Designing a minibinder against MraZ

The target is MraZ, a transcriptional regulator from an Acidobacteriota bacterium, and the sequence used here may be one domain of the protein.

Target sequence: MLFGSFPVTIDEKFRLKIPAKFRRELPEAVYVTSDDGSCAHIYPMPVWERFAQKFLEPPRMDPAKQKYQEITSYYGLVTEMDPQGRVLIPHPLREDAELAGEVMVFGRQDHLVVWNNERIRKRLKESPLTNEDRERLAQLGF

The site centers on strands that display the target's nonpolar L77, V78 and L88, with the charged E80 and R15 beside them. Target helices contribute M45, E49, Q69 and S73, and a loop supplies E12 and K13.

The binder is an 89-residue helical protein. Starting sequence: GLRAAYKRLEKIAYEAGYEVVQLFFAGKLTYNEKVSEFVKVYFKASDVIFDAEKALNDPGVSEGKTKEIIDKAEETVELLEEKLAAVKA

Modelled complex:
């Protein structure tokens, strides 16, 4: 299970070195993609393959599924970690998610999420827990 | 020249990578040794593209270095096409 966050620098060739703690729990083959261009998701290839079967399940022609498939294809790259544990960032994500230089790599149970450092800091600052969120968390036992 | 070789490699690499993604979404491909071989060449292509861009922006680059990068880019295009064909077979 993948938890925690680690600061990483993406090199000038747009390669991201996977933190050692995460590397031990990932297969070599990964699918790198995004839901909306805001951040990268790095899925173990087996996890992505199981998830992607849903695109083949009826209704195949659902407009939301087609749009989601288009987005995750546009940002997507089937790749492997190199011998130093580095993953290539897909070209569209370099610009759209600002995935260059300083980033934060988050563990999210079965995959990784990668945010530009300034972007995630801004997101967290601009979207604090609301009173509604706190009430819901209390209902859930937090 | 170098710019033409760079542009051709960049185009072929992007198109080949996208084709592999589309085969996965269509349910026509799962990860296998042929895909792994393609991915390794794709990674090499990314390095060669970087080297070519750097050389294009370096007025002091030697004629010998330029020829070396062109040869490598042309070789990499052929290898990408070969590995993509193997994936699709």

Its first helix and the following loop lie against the target's helical residues and V78, while its second helix runs along the strands toward K13. Each trial makes a mutation in the binder and compares the result with the parent, the best design so far. All structures here are computer models, and every binding outcome is a prediction drawn from them, not a measurement.

Is the F50M variant a stronger binder? No, it is predicted to be far weaker. In the binder's second helix, F50 rests against the target's E12 and K13. Methionine leaves both for the target's F14, and the salt bridge from binder K40 to target E80 also disappears. A flat ring probably covers the carbon-rich stems of those charged side chains better than a thin, flexible chain can.

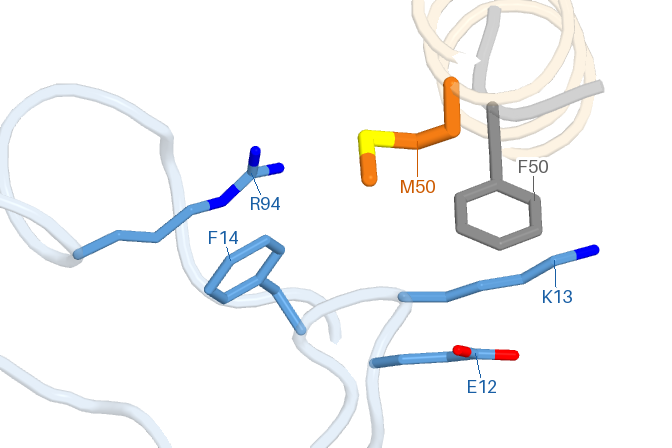
F50M beside the target's E12, K13 and F14, with the old side chain gray, the new one orange and target residues blue. Here and below, any dashes link polar atoms that lie close in one sampled model; a bond that most other predictions lack is treated as absent in the text.

Does Y18L give the target a stronger partner than the parent? No, the model suggests an equivalent one, so Y18 stays. In the first helix, leucine leans on the target's S73 just as tyrosine does. The hydrogen bond from binder Q22 to S73 drops out at no evident cost. This contact seems not to need an aromatic ring.

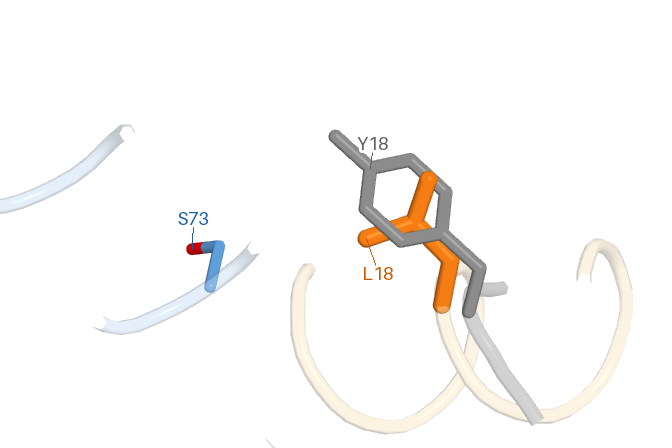
Y18L and the target's S73.

Would the F25P variant bind less well than the parent? Yes, far less well by prediction. F25, in the first helix, touches the target's Y31, W48, F55, Q69, T72 and S73. With proline the model cannot place the binder reliably, so there are no new contacts to read. Proline lacks the backbone NH that a helix uses for hydrogen bonding, and it may distort this one.

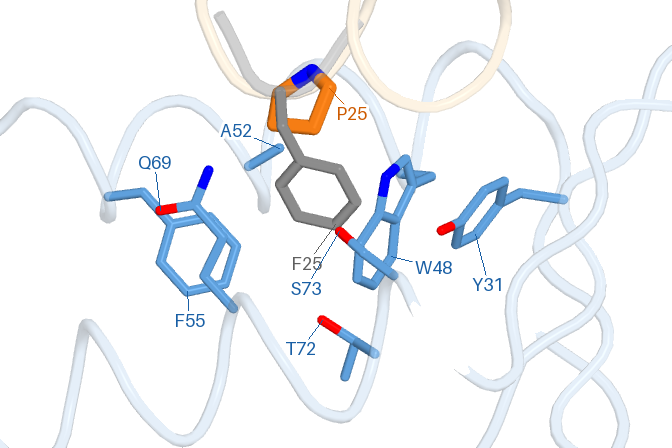
F25P with target residues including Y31, W48, F55, Q69 and S73.

What does F24W do to the strength of the complex? It weakens the modeled complex greatly. F24, also in the first helix, sits against the target's M45, E49 and V78. Tryptophan keeps M45 and E49 but loses V78. Binder V39 loses V78 too, the backbone hydrogen bond from binder Y31 to target E49 breaks, and so does the bridge from binder K40 to target E80. The larger ring probably pries its neighbors off the surface.

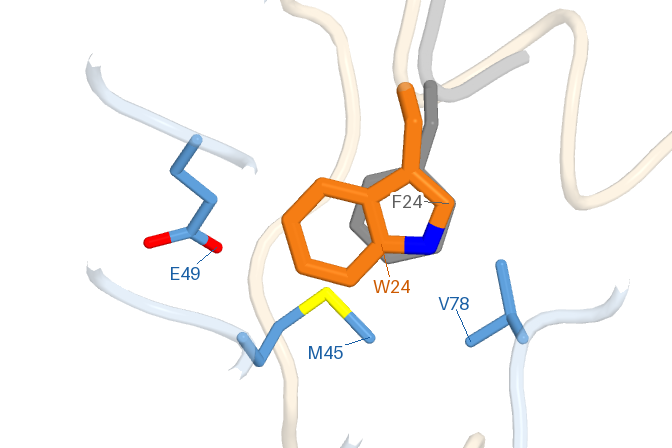
F24W among the target's M45, E49 and V78.

Is the smaller F24L a stronger binder? No, it is predicted to be weaker. Leucine still meets the target's M45 and V78 but falls short of E49, and binder V20 comes away from V78. Being nonpolar is apparently not enough here; the side chain also needs the reach and shape to fill the space.

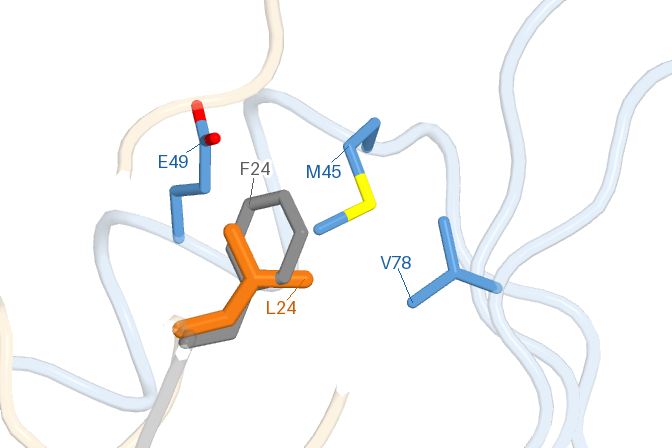
F24L with the target's M45, E49 and V78.

Does F24Y offer the target a stronger partner? No, a weaker one in the model, so F24 remains. Tyrosine preserves the contacts with the target's M45, E49 and V78, although elsewhere binder F25 parts from target Y31 and binder K40 from target E80. The local contacts do not explain the result. Perhaps the added hydroxyl is costly to accommodate in a largely nonpolar spot.

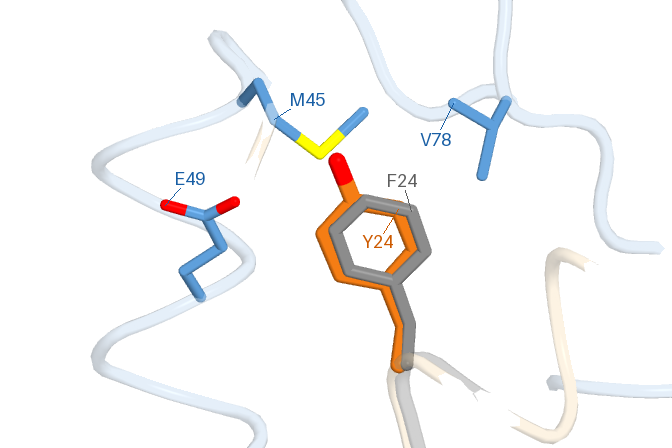
F24Y against the target's M45, E49 and V78.

Would T30Q bind less well than the parent? No, it is expected to bind about as well, and it is not adopted. T30 lies in the loop after the binder's first helix and only grazes the target's E49. Glutamine does the same, so one polar side chain replaces another at the rim without forming a new bond.

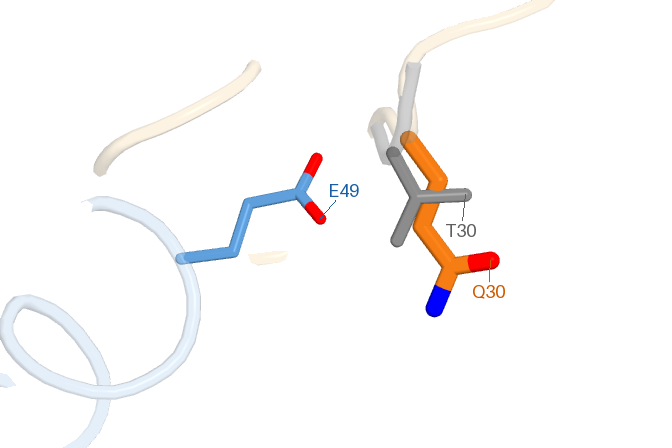
T30Q near the target's E12-distant helical residue E49.

What does F50N do to the strength of the complex? It weakens it, according to the prediction. Where phenylalanine lies against the target's E12 and K13, asparagine merely brushes K13 and R94. Binder V39 and K40 also lose their contacts with the target's V78 and E80, respectively. As with methionine, the likely trouble is the missing ring: a polar patch can still favor a broad nonpolar face.

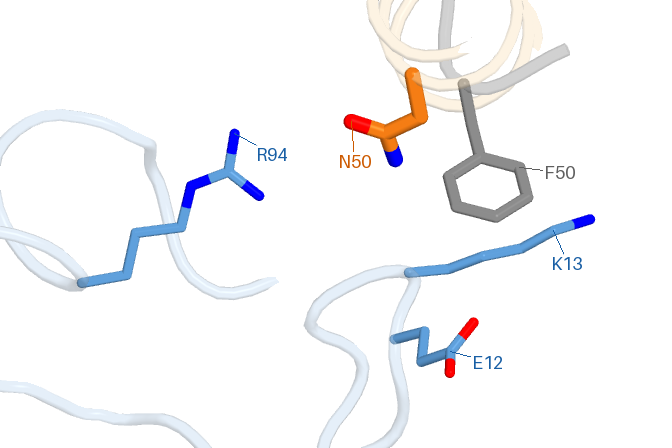
F50N with the target's E12, K13 and R94.

Is the F25A variant a stronger binder? Yes, it is predicted to be stronger, and it becomes the parent. Alanine gives up the ring's contacts with the target's Y31, W48, F55, T72 and S73, keeping only Q69. Lost contacts alone cannot explain a gain. The ring may have been crowded, and alanine may relieve that while supporting the helix, which proline would not do.

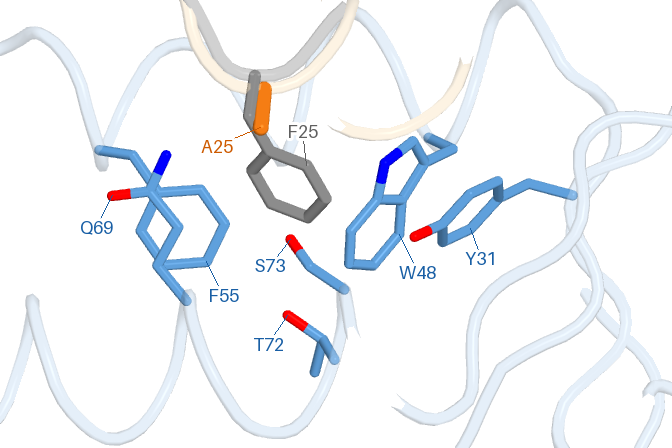
F25A with the target's Y31, W48, F55, Q69, T72 and S73.

Does I70T give the target a stronger partner than this new parent? No, the two are computed to be equivalent, and I70 stays. The position is in the binder's third helix, where neither isoleucine nor the more polar threonine makes lasting contact with the target.

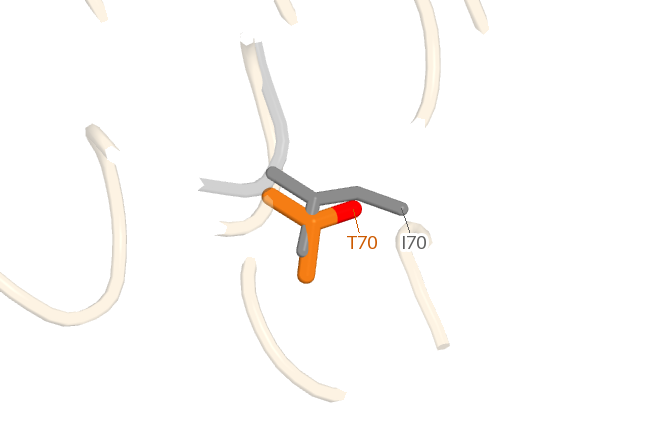
I70T, with no target residue close enough to be drawn.

Would S46W bind less well than the parent? Yes, it is expected to. S46, in the second helix, lies against the target's L88, and tryptophan touches that same leucine without gaining another partner. The contacts show no clear cause, but a bulky ring may fit poorly where a small residue lets the helix sit close.

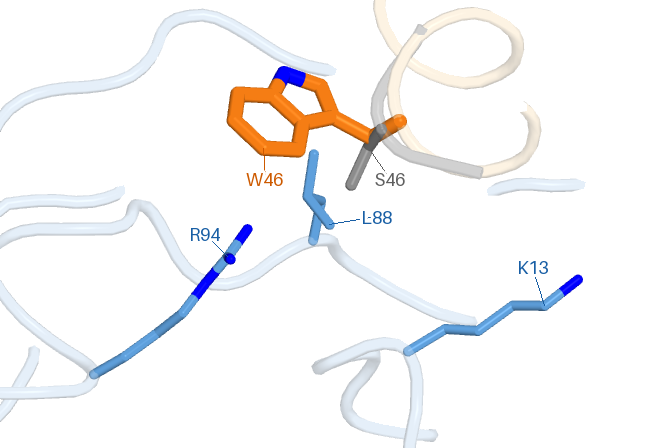
S46W with the target's K13, L88 and R94.

What does Y18H do to the strength of the complex? Nothing notable in the model, so the parent is unchanged. Histidine touches the target's S73 more lightly than tyrosine does, while farther away binder D47 picks up a salt bridge to target R15. Together with the leucine result, this suggests that position 18 is tolerant.

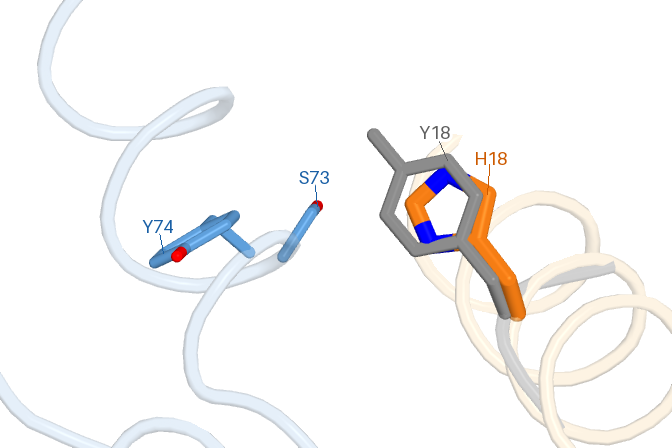
Y18H near the target's S73 and Y74.

Is F24L a stronger binder now that the parent carries A25? No, it is again predicted to be weaker. Leucine once more keeps the target's M45 and V78 and loses E49, and binder V20 again leaves V78. A bridge gained between binder D47 and target R15 does not make up the difference. The preference for F24 holds with either a large or a small neighbor.

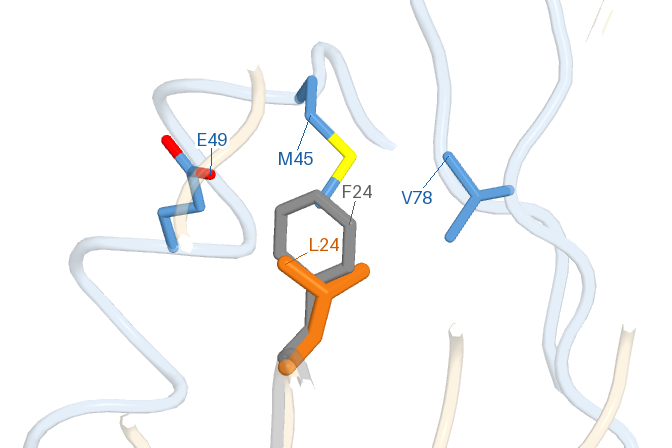
F24L in the A25 parent, with the target's M45, E49 and V78.

Does Y42F give the target a stronger partner? No, the prediction is a weaker one. In the second helix, either ring lies on the target's L77 and L88. Yet binder V39, K40 and F43 lose their respective contacts with the target's V78, E80 and D82, even as binder D47 gains a bridge to target K13. The hydroxyl may help set the helix's position, though no hydrogen bond from it is seen.

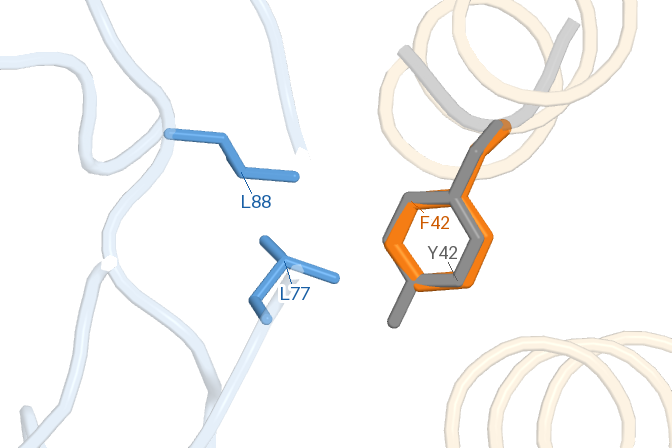
Y42F against the target's L77 and L88.

Would G17A bind less well than the parent? No, it is predicted to bind better, and it is carried forward. G17, in the first helix, has no consistent contact with the target. Alanine's methyl just reaches the target's L77, and binder D47 gains salt bridges to the target's K13 and R15. Alanine favors a helix more than glycine does, so a steadier backbone may matter as much as the light new contact. The bridges are doubtful as the cause, since each also appears in a variant predicted to be weaker.

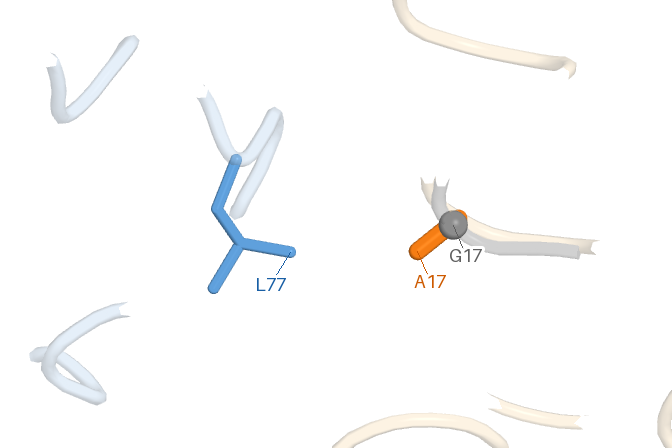
G17A beside the target's L77.

What does K72E do to the strength of the complex? Nothing notable is predicted, and K72 is retained. Neither lysine nor glutamate at this third-helix position engages the target, which probably explains why even a charge reversal passes unnoticed.

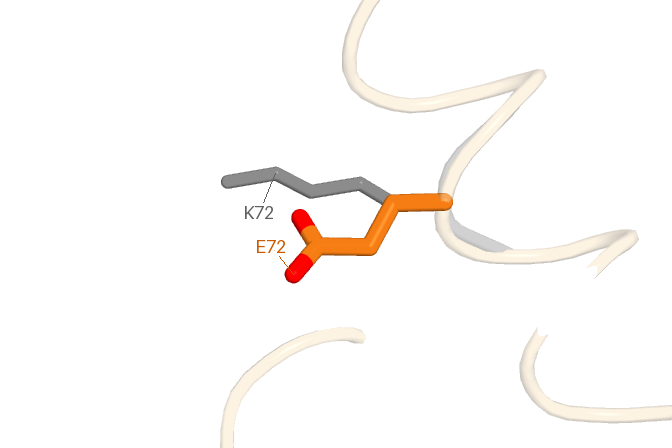
K72E, with no target residue near enough to be drawn.

Is the V20I variant a stronger binder? No, it is modeled to bind about as well, so V20 stays. Both branched side chains reach from the first helix to the target's V78. With isoleucine, binder V39 loses its own contact with V78, so the extra carbon may simply shift which residue covers that valine.

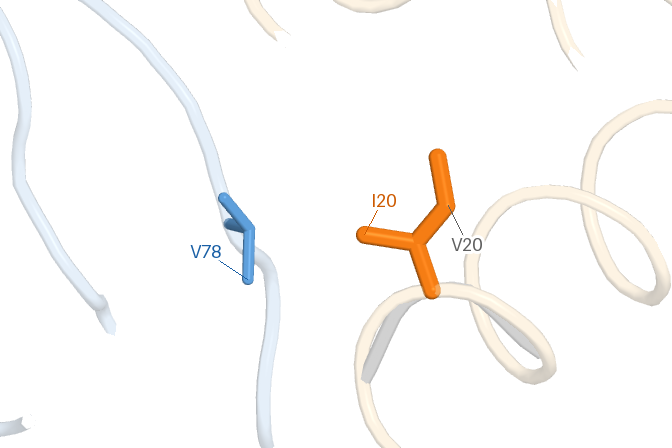
V20I against the target's V78.

The best design overall carries G17A/F25A. It is predicted to bind better than the starting design, and its interface is modeled with confidence.

Final sequence: GLRAAYKRLEKIAYEAAYEVVQLFAAGKLTYNEKVSEFVKVYFKASDVIFDAEKALNDPGVSEGKTKEIIDKAEETVELLEEKLAAVKA

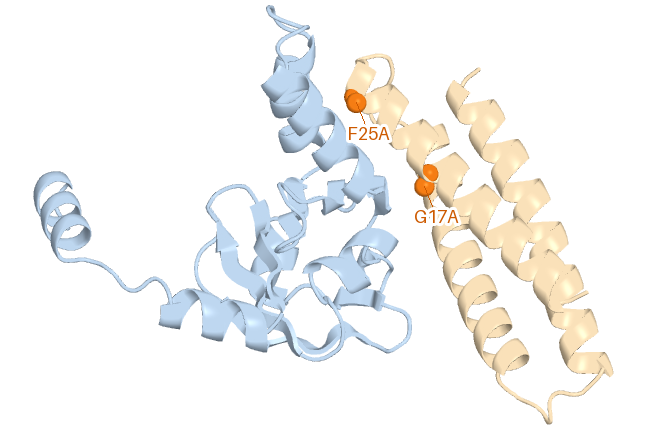
The final complex, with the target pale blue, the binder pale orange and the side chains that differ from the start as orange spheres.

What, then, does this target want from a binder? The predictions favor well-fitted aromatic rings: phenylalanine at 24 against the target's M45, E49 and V78, tyrosine at 42 on its L77 and L88, and phenylalanine at 50 across its E12 and K13. They favor small residues nearby, with alanine at 17, serine over tryptophan at 46, and alanine at 25, whose backbone hydrogen-bonds to the target's Q69 in the final model.

Other contacts persist but are untested by mutation. Binder Y31 and S36 hydrogen-bond to the target's E80, binder V21 and V39 add nonpolar packing, binder F43 meets the target's R15 and D82, and binder D47 pairs with its K13 and R15. Binder positions 18, 20, 30, 70 and 72 tolerate the substitutions tried. The predictions argue against proline at 25, added bulk at 24 or 46, removing the ring at 24 or 50, and dropping the hydroxyl at 42. Here the fit of a side chain appears to count for more than how much of the target it touches.